A tryptophan on a helix is the most distinctive residue of this site on a DUF6894 domain-containing protein from an unclassified Mesorhizobium. The site also takes in strand residues and a loop, and the binder was an antibody Fv. All structures and binding outcomes described here were predicted by computation, not measured.

Target sequence: MPRYFFDINANGRHTADEIGVNLNSPDDVRHAVSWTLTAIAMEAKQPGPRSYIASVRDEFGDVVYTATLTFTDTFDEARRLP

Starting Fv: VH: QVQLQESGPGLVKPSETLSLTCTVSGFSVSDYDNHWVRQAPGKGLEWLGVIYSDGSTDYNTPFTSRLTISVDTSKNQFSLKLSSVTAADTAVYYCARLLHHALDHWGQGTLVTVSS VL: EIVLTQSPDFQSVTPKEKVTITCRASQSVGFNLHWYQQKPDQSPKLLIKHISLELSGIPSRFSGSGSGTDFTLTINSLEAEDAATYYCQQNKDGISTFGQGTKLEIK

Predicted complex (target, then binder):
Amino acid sequence: MPRYFFDINANGRHTADEIGVNLNSPDDVRHAVSWTLTAIAMEAKQPGPRSYIASVRDEFGDVVYTATLTFTDTFDEARRLP
Amino acid sequence: QVQLQESGPGLVKPSETLSLTCTVSGFSVSDYDNHWVRQAPGKGLEWLGVIYSDGSTDYNTPFTSRLTISVDTSKNQFSLKLSSVTAADTAVYYCARLLHHALDHWGQGTLVTVSS
Amino acid sequence: EIVLTQSPDFQSVTPKEKVTITCRASQSVGFNLHWYQQKPDQSPKLLIKHISLELSGIPSRFSGSGSGTDFTLTINSLEAEDAATYYCQQNKDGISTFGQGTKLEIK
């Protein structure tokens, strides 16, 4: 099974994957990345704008897939929180 | 290569403070969330707490009054202090690194015995 | 607090058999469910993350499945070196808990 390494930049903090995951197809890579980014974003503790960038490397070190998840928000005028 | 290694006294007297240090290499301690987990002899894994990359902490509820986790970025280390120990705190203590919500690298563990 | 309950606590198994270990969460953990193997006198080793993502360097006979509160680790053709204790772990909201462990021994 081909091996892929998911490196994540979360709001400027870079984490490298040295172990990797085994995935069979480009569609499996896309689903695994979406799954991983969504999990990271759901568990974020800081409110406000967030950006998560995944860079997927193959066994040769080449980046073969990139995905970005962003969250942005605004308050409308002088609106108070509940 | 990523490595974590626990160090500290193997014997601590009751009522005193257990103090351990995890020295990491192959990554910066400030780039990852770093955890402490323990295992009493013959028992399962018990999560103690985490120090996040931003320096904030969360502790397992039973330990909130006795546990402090801290980081020293200049030495690439993070540490555990557990005060007022009893025999129930005898365990193997592990440090571990979090990558994408899972503990992907663990130290070898160090046994700490609480005994008079 | 999220409690993880594993089943069985202990199982004596024959090589080449299919082994199934379950983990039940007291509330939904989303995809934040991970599996570890611990051999005697060794540190835990990550096997499966996010329910079913198989890590490189882990034999393909290990697989994970489940959703919500019910999760399964499967060993499709047990080998002698798989004798170990297996733990599930959740890390929702940064707070971790482990299951109580499942010990596998070879008959």

Residues are numbered sequentially along each chain. Each mutant carried one replacement and was compared with the baseline, the best design up to that point.

## Heavy-chain Tyr32Phe

Heavy-chain Tyr32, in CDR-H1, lay against target Thr15 and hydrogen-bonded to the backbone of target Ala16. With phenylalanine in its place, predicted binding deteriorated. The mutant could not be placed reliably on the target, but phenylalanine lacks only the hydroxyl, so the loss of that hydrogen bond was the likely cause.

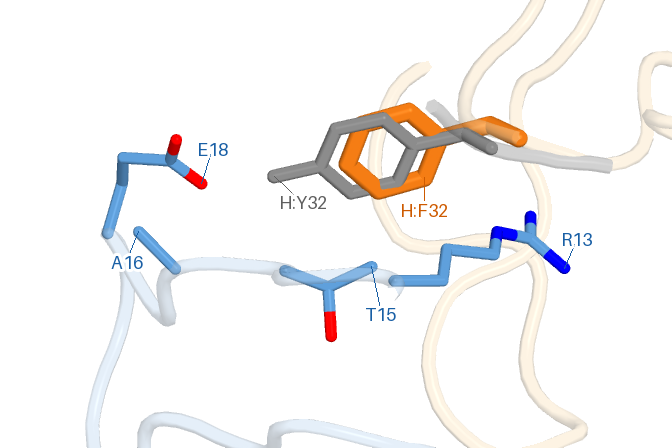
Heavy-chain Tyr32Phe, with the old side chain gray, the new one orange, and target Arg13, Thr15, Ala16 and Glu18 blue. Dashes in these pictures mark polar contacts in a single prediction; only those that persist from model to model count as bonds in the text.

## Heavy-chain Tyr32Asp

Tyr32Asp put a short, charged side chain where the same tyrosine had met target Thr15 and Ala16. The model suggested far lower affinity and gave no dependable pose. Aspartate probably gave up both the packing of the ring and the reach of the hydroxyl.

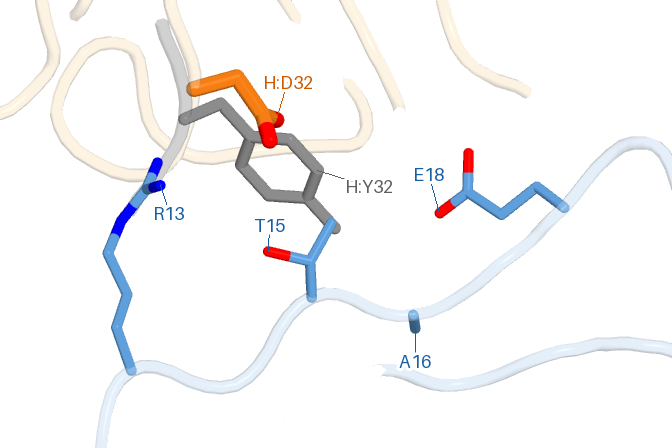
Heavy-chain Tyr32Asp with target Arg13, Thr15, Ala16 and Glu18.

## Heavy-chain Tyr52Asp

In CDR-H2, heavy-chain Tyr52 rested on target Lys45 and hydrogen-bonded to it. Predicted binding under Tyr52Asp was preserved, and the baseline stayed. The aspartate found no stable partner, and light-chain contacts from Phe31 to target Thr38 and from His50 to target Ala39 lapsed. These interactions apparently contributed little.

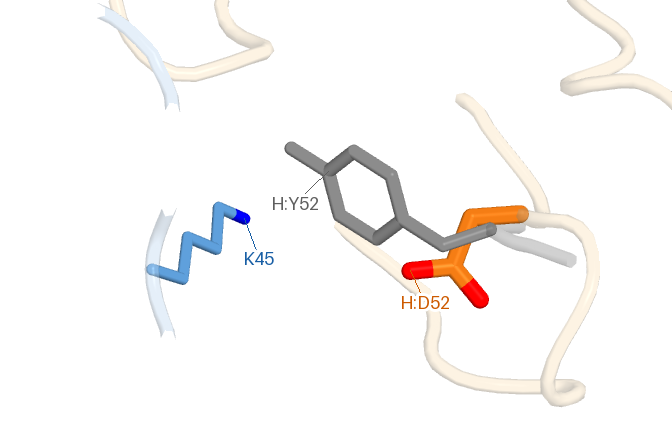
Heavy-chain Tyr52Asp with target Lys45.

## Light-chain Ser52Ile

Light-chain Ser52, in CDR-L2, had no lasting contact with the target. The Ser52Ile mutant was predicted to bind far better and became the baseline. Isoleucine packed against target Trp35, and covering that broad ring with a nonpolar side chain probably drove the gain.

Other contacts shifted too. Heavy-chain Asp33 gained a salt bridge to target Arg13, and the backbones of light-chain Leu55 and Ile58 gained hydrogen bonds to target Asn22. Heavy-chain Tyr52 and Asp58 lost their polar links to target Lys45, and heavy-chain His100 left target Thr36.

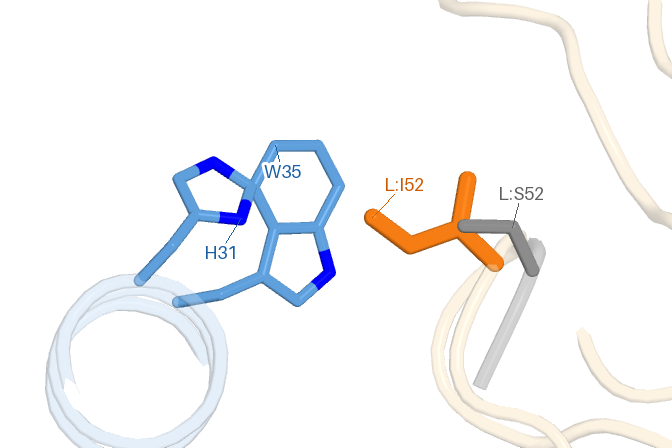
Light-chain Ser52Ile with target His31 and Trp35.

## Heavy-chain Ser53Ala

In this baseline, heavy-chain Ser53 of CDR-H2 only grazed target Arg13. The computed effect of Ser53Ala on binding was neutral, and it was not kept. Alanine grazed the same residue, suggesting that the hydroxyl was dispensable.

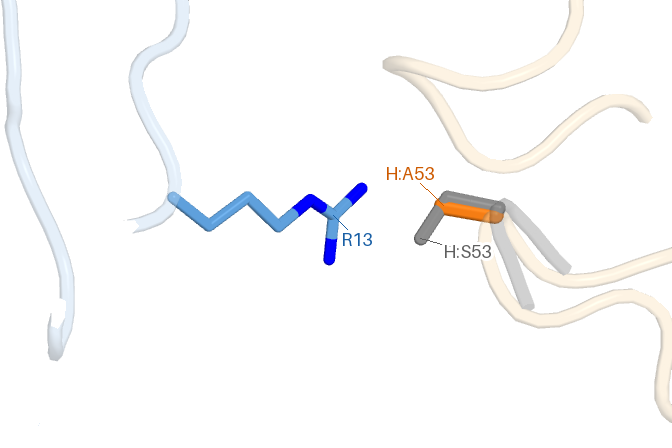
Heavy-chain Ser53Ala with target Arg13.

## Light-chain Leu55Phe

Light-chain Leu55, in CDR-L2, sat against target Ile19 while its backbone hydrogen-bonded to target Asn22. The predicted effect of Leu55Phe on affinity was strongly detrimental. No reliable pose emerged, but the larger, rigid ring may have crowded the target loop where the two backbones ran close together.

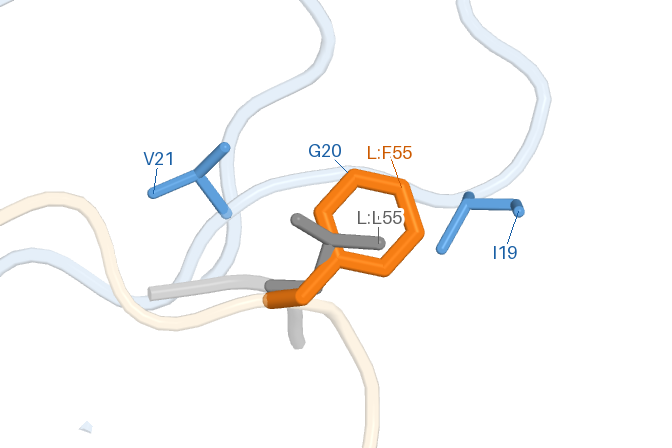
Light-chain Leu55Phe with target Ile19, Gly20 and Val21.

## Light-chain Asp93Glu

Light-chain Asp93, in CDR-L3, touched target Lys45 and formed a salt bridge with it. Its backbone hydrogen-bonded to target Glu43, whose negative charge lay near its own. With Asp93Glu, predicted binding persisted about unchanged, and the baseline stayed. Glutamate made backbone hydrogen bonds to both target residues, so the side-chain salt bridge seemed replaceable.

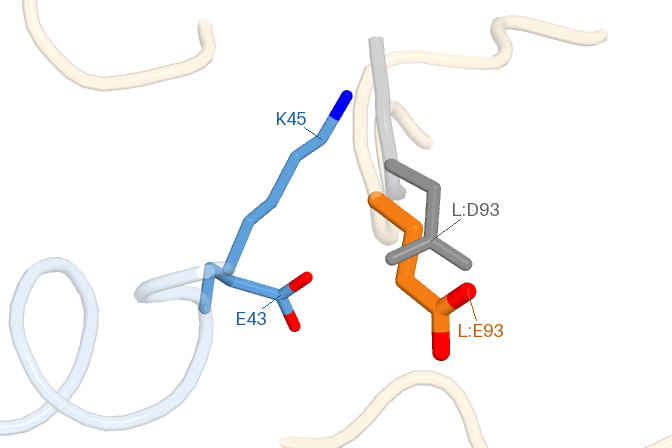
Light-chain Asp93Glu with target Glu43 and Lys45.

## Heavy-chain Tyr32Asp, revisited

Tyr32Asp was now made in the baseline carrying light-chain Ile52, where the tyrosine still met target Thr15 and Ala16. The model suggested that it left affinity lower than before. The aspartate formed a salt bridge with target Arg13, but heavy-chain Asp33 lost its own, and heavy-chain Leu99 came away from target Asp17. Trading one bridge for another probably did not repay the loss of the tyrosine.

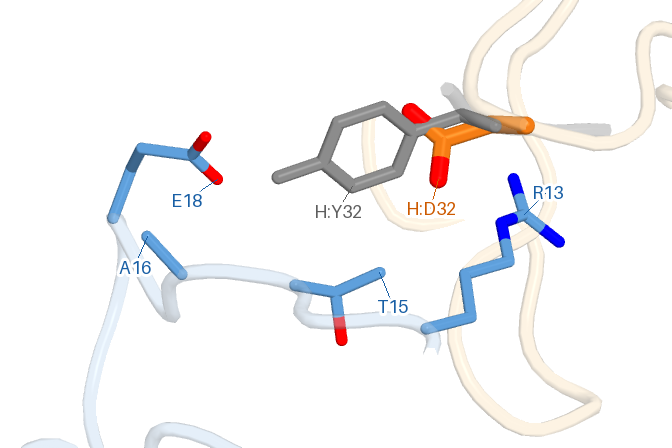
Heavy-chain Tyr32Asp with target Arg13, Thr15, Ala16 and Glu18.

## Light-chain Ile51Leu

Light-chain Ile51, in CDR-L2, leaned on target Trp35. Modelled binding under Ile51Leu was severely impaired, with no trustworthy pose to inspect. Leucine has the same size and similar hydrophobicity but branches farther from the backbone, so shape was probably what mattered.

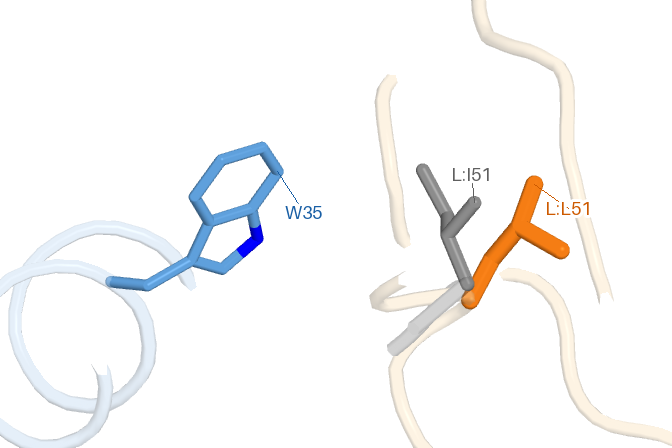
Light-chain Ile51Leu with target Trp35.

## Heavy-chain Ser53Gly

Ser53Gly removed the side chain of the CDR-H2 serine that brushed target Arg13. The mutant was expected to bind about equally and was not carried forward. Glycine kept a marginal contact, suggesting, as alanine had, that little depended on this side chain.

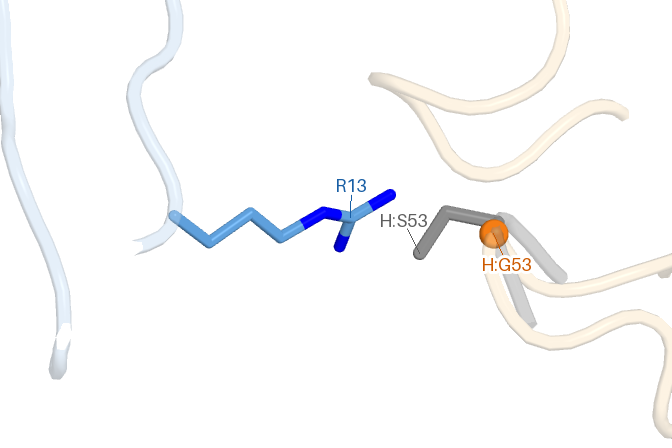
Heavy-chain Ser53Gly with target Arg13.

## Light-chain Ser56Arg

Light-chain Ser56, in CDR-L2, nestled against target Arg3, Ile19 and Gly20, sharing a backbone-to-backbone hydrogen bond with the glycine. Ser56Arg was computed to be highly unfavorable for binding. Arginine retained those contacts but brought a positive charge close to target Arg3, making repulsion the likely reason.

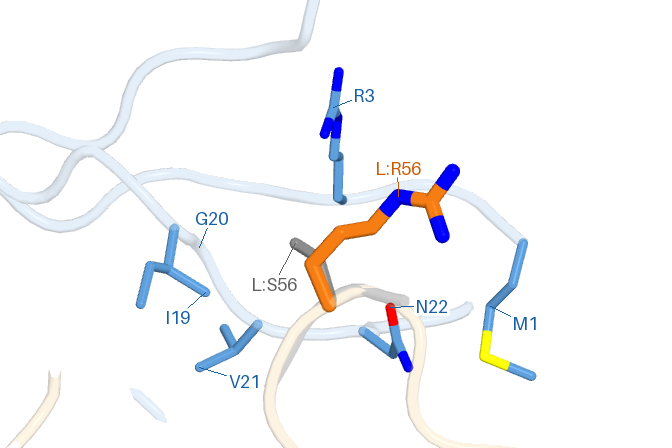
Light-chain Ser56Arg with target residues including Arg3, Ile19 and Gly20.

## Light-chain Glu54Gln

Light-chain Glu54, also in CDR-L2, was hydrogen-bonded to target Asn22, backbone to backbone. The predicted effect of Glu54Gln on affinity was beneficial, and this mutant became the baseline. Glutamine kept that bond and added one from its side chain to the same asparagine. An amide can donate as well as accept hydrogen bonds, which probably made it a better partner than the carboxylate.

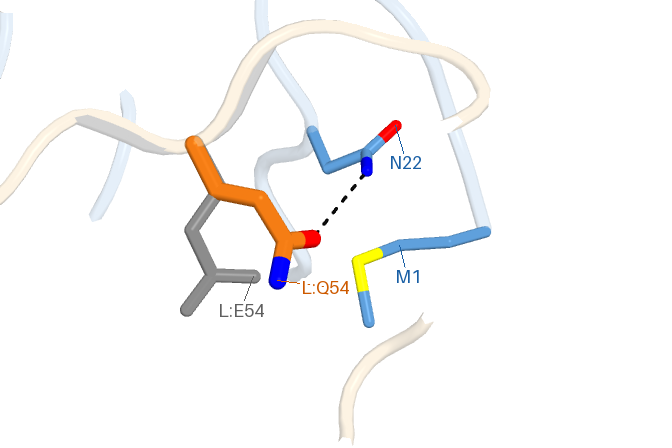
Light-chain Glu54Gln with target Met1 and Asn22.

## Light-chain Phe31Leu

Light-chain Phe31, in CDR-L1, covered Trp35, Thr38, Ala39 and Met42 on the target helix. With Phe31Leu, predicted binding held about steady, and the baseline kept phenylalanine. Leucine reached the same residues, although heavy-chain Asp104 lost touch with target Ile19. Nonpolar bulk seemed sufficient here without an aromatic ring.

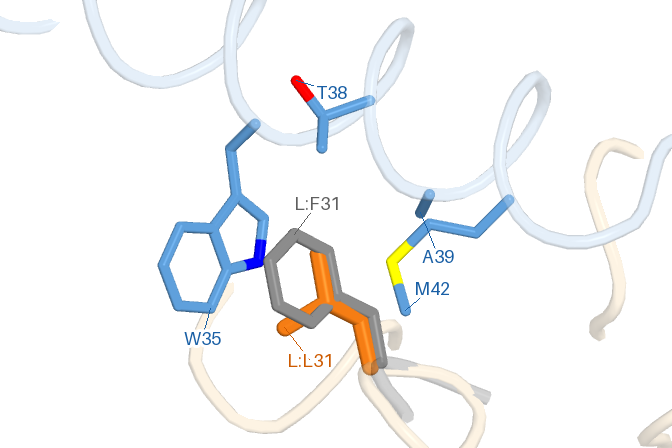
Light-chain Phe31Leu with target Trp35, Thr38, Ala39 and Met42.

## Light-chain Asp93Glu, revisited

In the baseline carrying light-chain Gln54, light-chain Asp93 made backbone hydrogen bonds to target Glu43 and Lys45, with its charge still near the former. The model suggested that Asp93Glu left affinity about where it was, so aspartate stayed. Only the bond to target Glu43 remained, again implying that little hung on target Lys45.

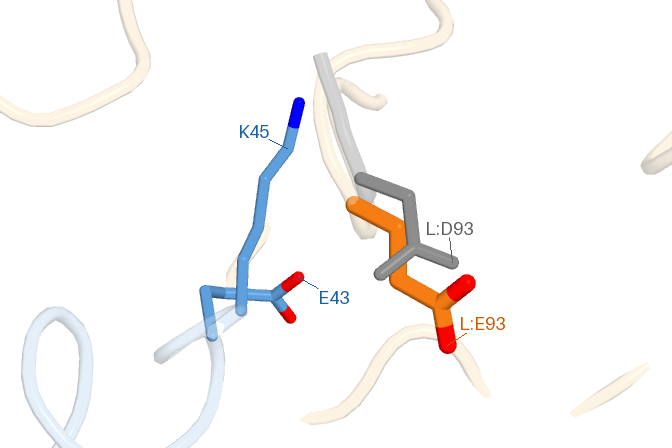
Light-chain Asp93Glu with target Glu43 and Lys45.

## Heavy-chain Asp31Ser

Heavy-chain Asp31, in CDR-H1, made only glancing contact with target Arg13, His14 and Thr15. Computed binding under Asp31Ser was preserved, and the replacement was not kept. Serine hydrogen-bonded to target Arg13 through its backbone, and the acidic side chain had apparently added little.

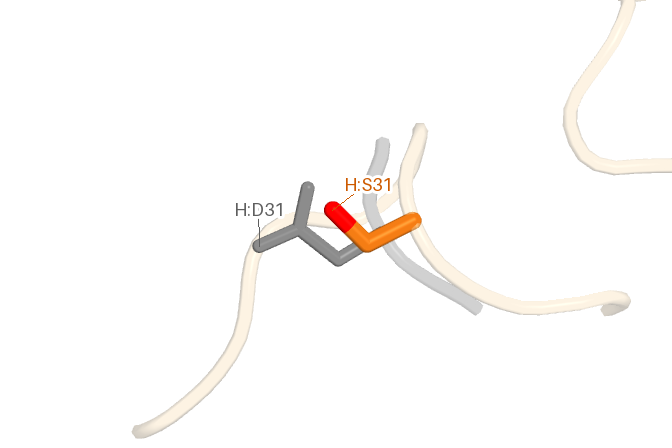
Heavy-chain Asp31Ser, with no target residue near enough to be drawn.

## Heavy-chain His101Leu

Heavy-chain His101, in CDR-H3, lay against target Ile40 and Glu43. The His101Leu mutant was predicted to bind better and became the baseline. Leucine kept both contacts and also reached target Ala39, probably suiting this largely nonpolar patch better than the polar histidine ring. Light-chain shifts may have contributed: Asn32 gained a hydrogen bond to target Glu43 as Lys92 lost contact with it, and His50 settled against target Thr36.

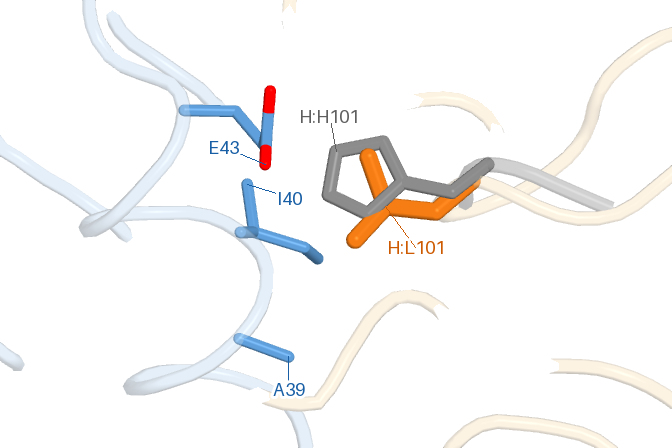
Heavy-chain His101Leu with target Ala39, Ile40 and Glu43.

## What this target wants from a binder

The best design overall combined light-chain Ser52Ile and Glu54Gln with heavy-chain His101Leu. It was predicted to bind far better than the starting Fv, and its interface was modelled with confidence.

Final Fv: VH: QVQLQESGPGLVKPSETLSLTCTVSGFSVSDYDNHWVRQAPGKGLEWLGVIYSDGSTDYNTPFTSRLTISVDTSKNQFSLKLSSVTAADTAVYYCARLLHLALDHWGQGTLVTVSS VL: EIVLTQSPDFQSVTPKEKVTITCRASQSVGFNLHWYQQKPDQSPKLLIKHIILQLSGIPSRFSGSGSGTDFTLTINSLEAEDAATYYCQQNKDGISTFGQGTKLEIK

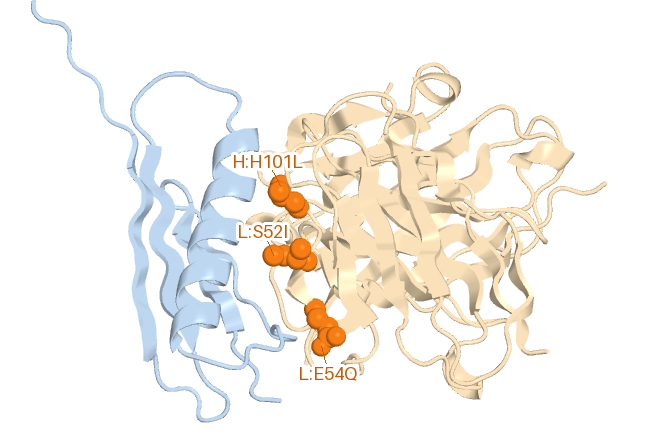
The final complex, with the target pale blue, the binder pale orange, and side chains that differ from the start as orange spheres.

The predictions favor nonpolar cover for the target helix: isoleucines at light-chain positions 51 and 52 against target Trp35, phenylalanine or leucine at light-chain 31, and leucine at heavy-chain 101 against target Ala39 and Ile40. Along the target loop from Ile19 to Asn22, they favor backbone hydrogen bonds from CDR-L2, with light-chain Gln54 supplying an amide, Leu55 an aliphatic contact and Ser56 a small, neutral side chain. At heavy-chain 32 they favor tyrosine, with both ring and hydroxyl.

The final model also placed heavy-chain His100 against target Phe6, Ile8 and Ile40, and paired heavy-chain Asp33 and Arg97 with target Arg13 and Glu18, respectively, but these positions were never varied. Heavy-chain positions 31, 52 and 53 and light-chain 93 tolerated the replacements tried. The predictions argue against positive charge beside target Arg3, an aromatic ring at light-chain 55, altered branching at light-chain 51, and giving up heavy-chain Tyr32.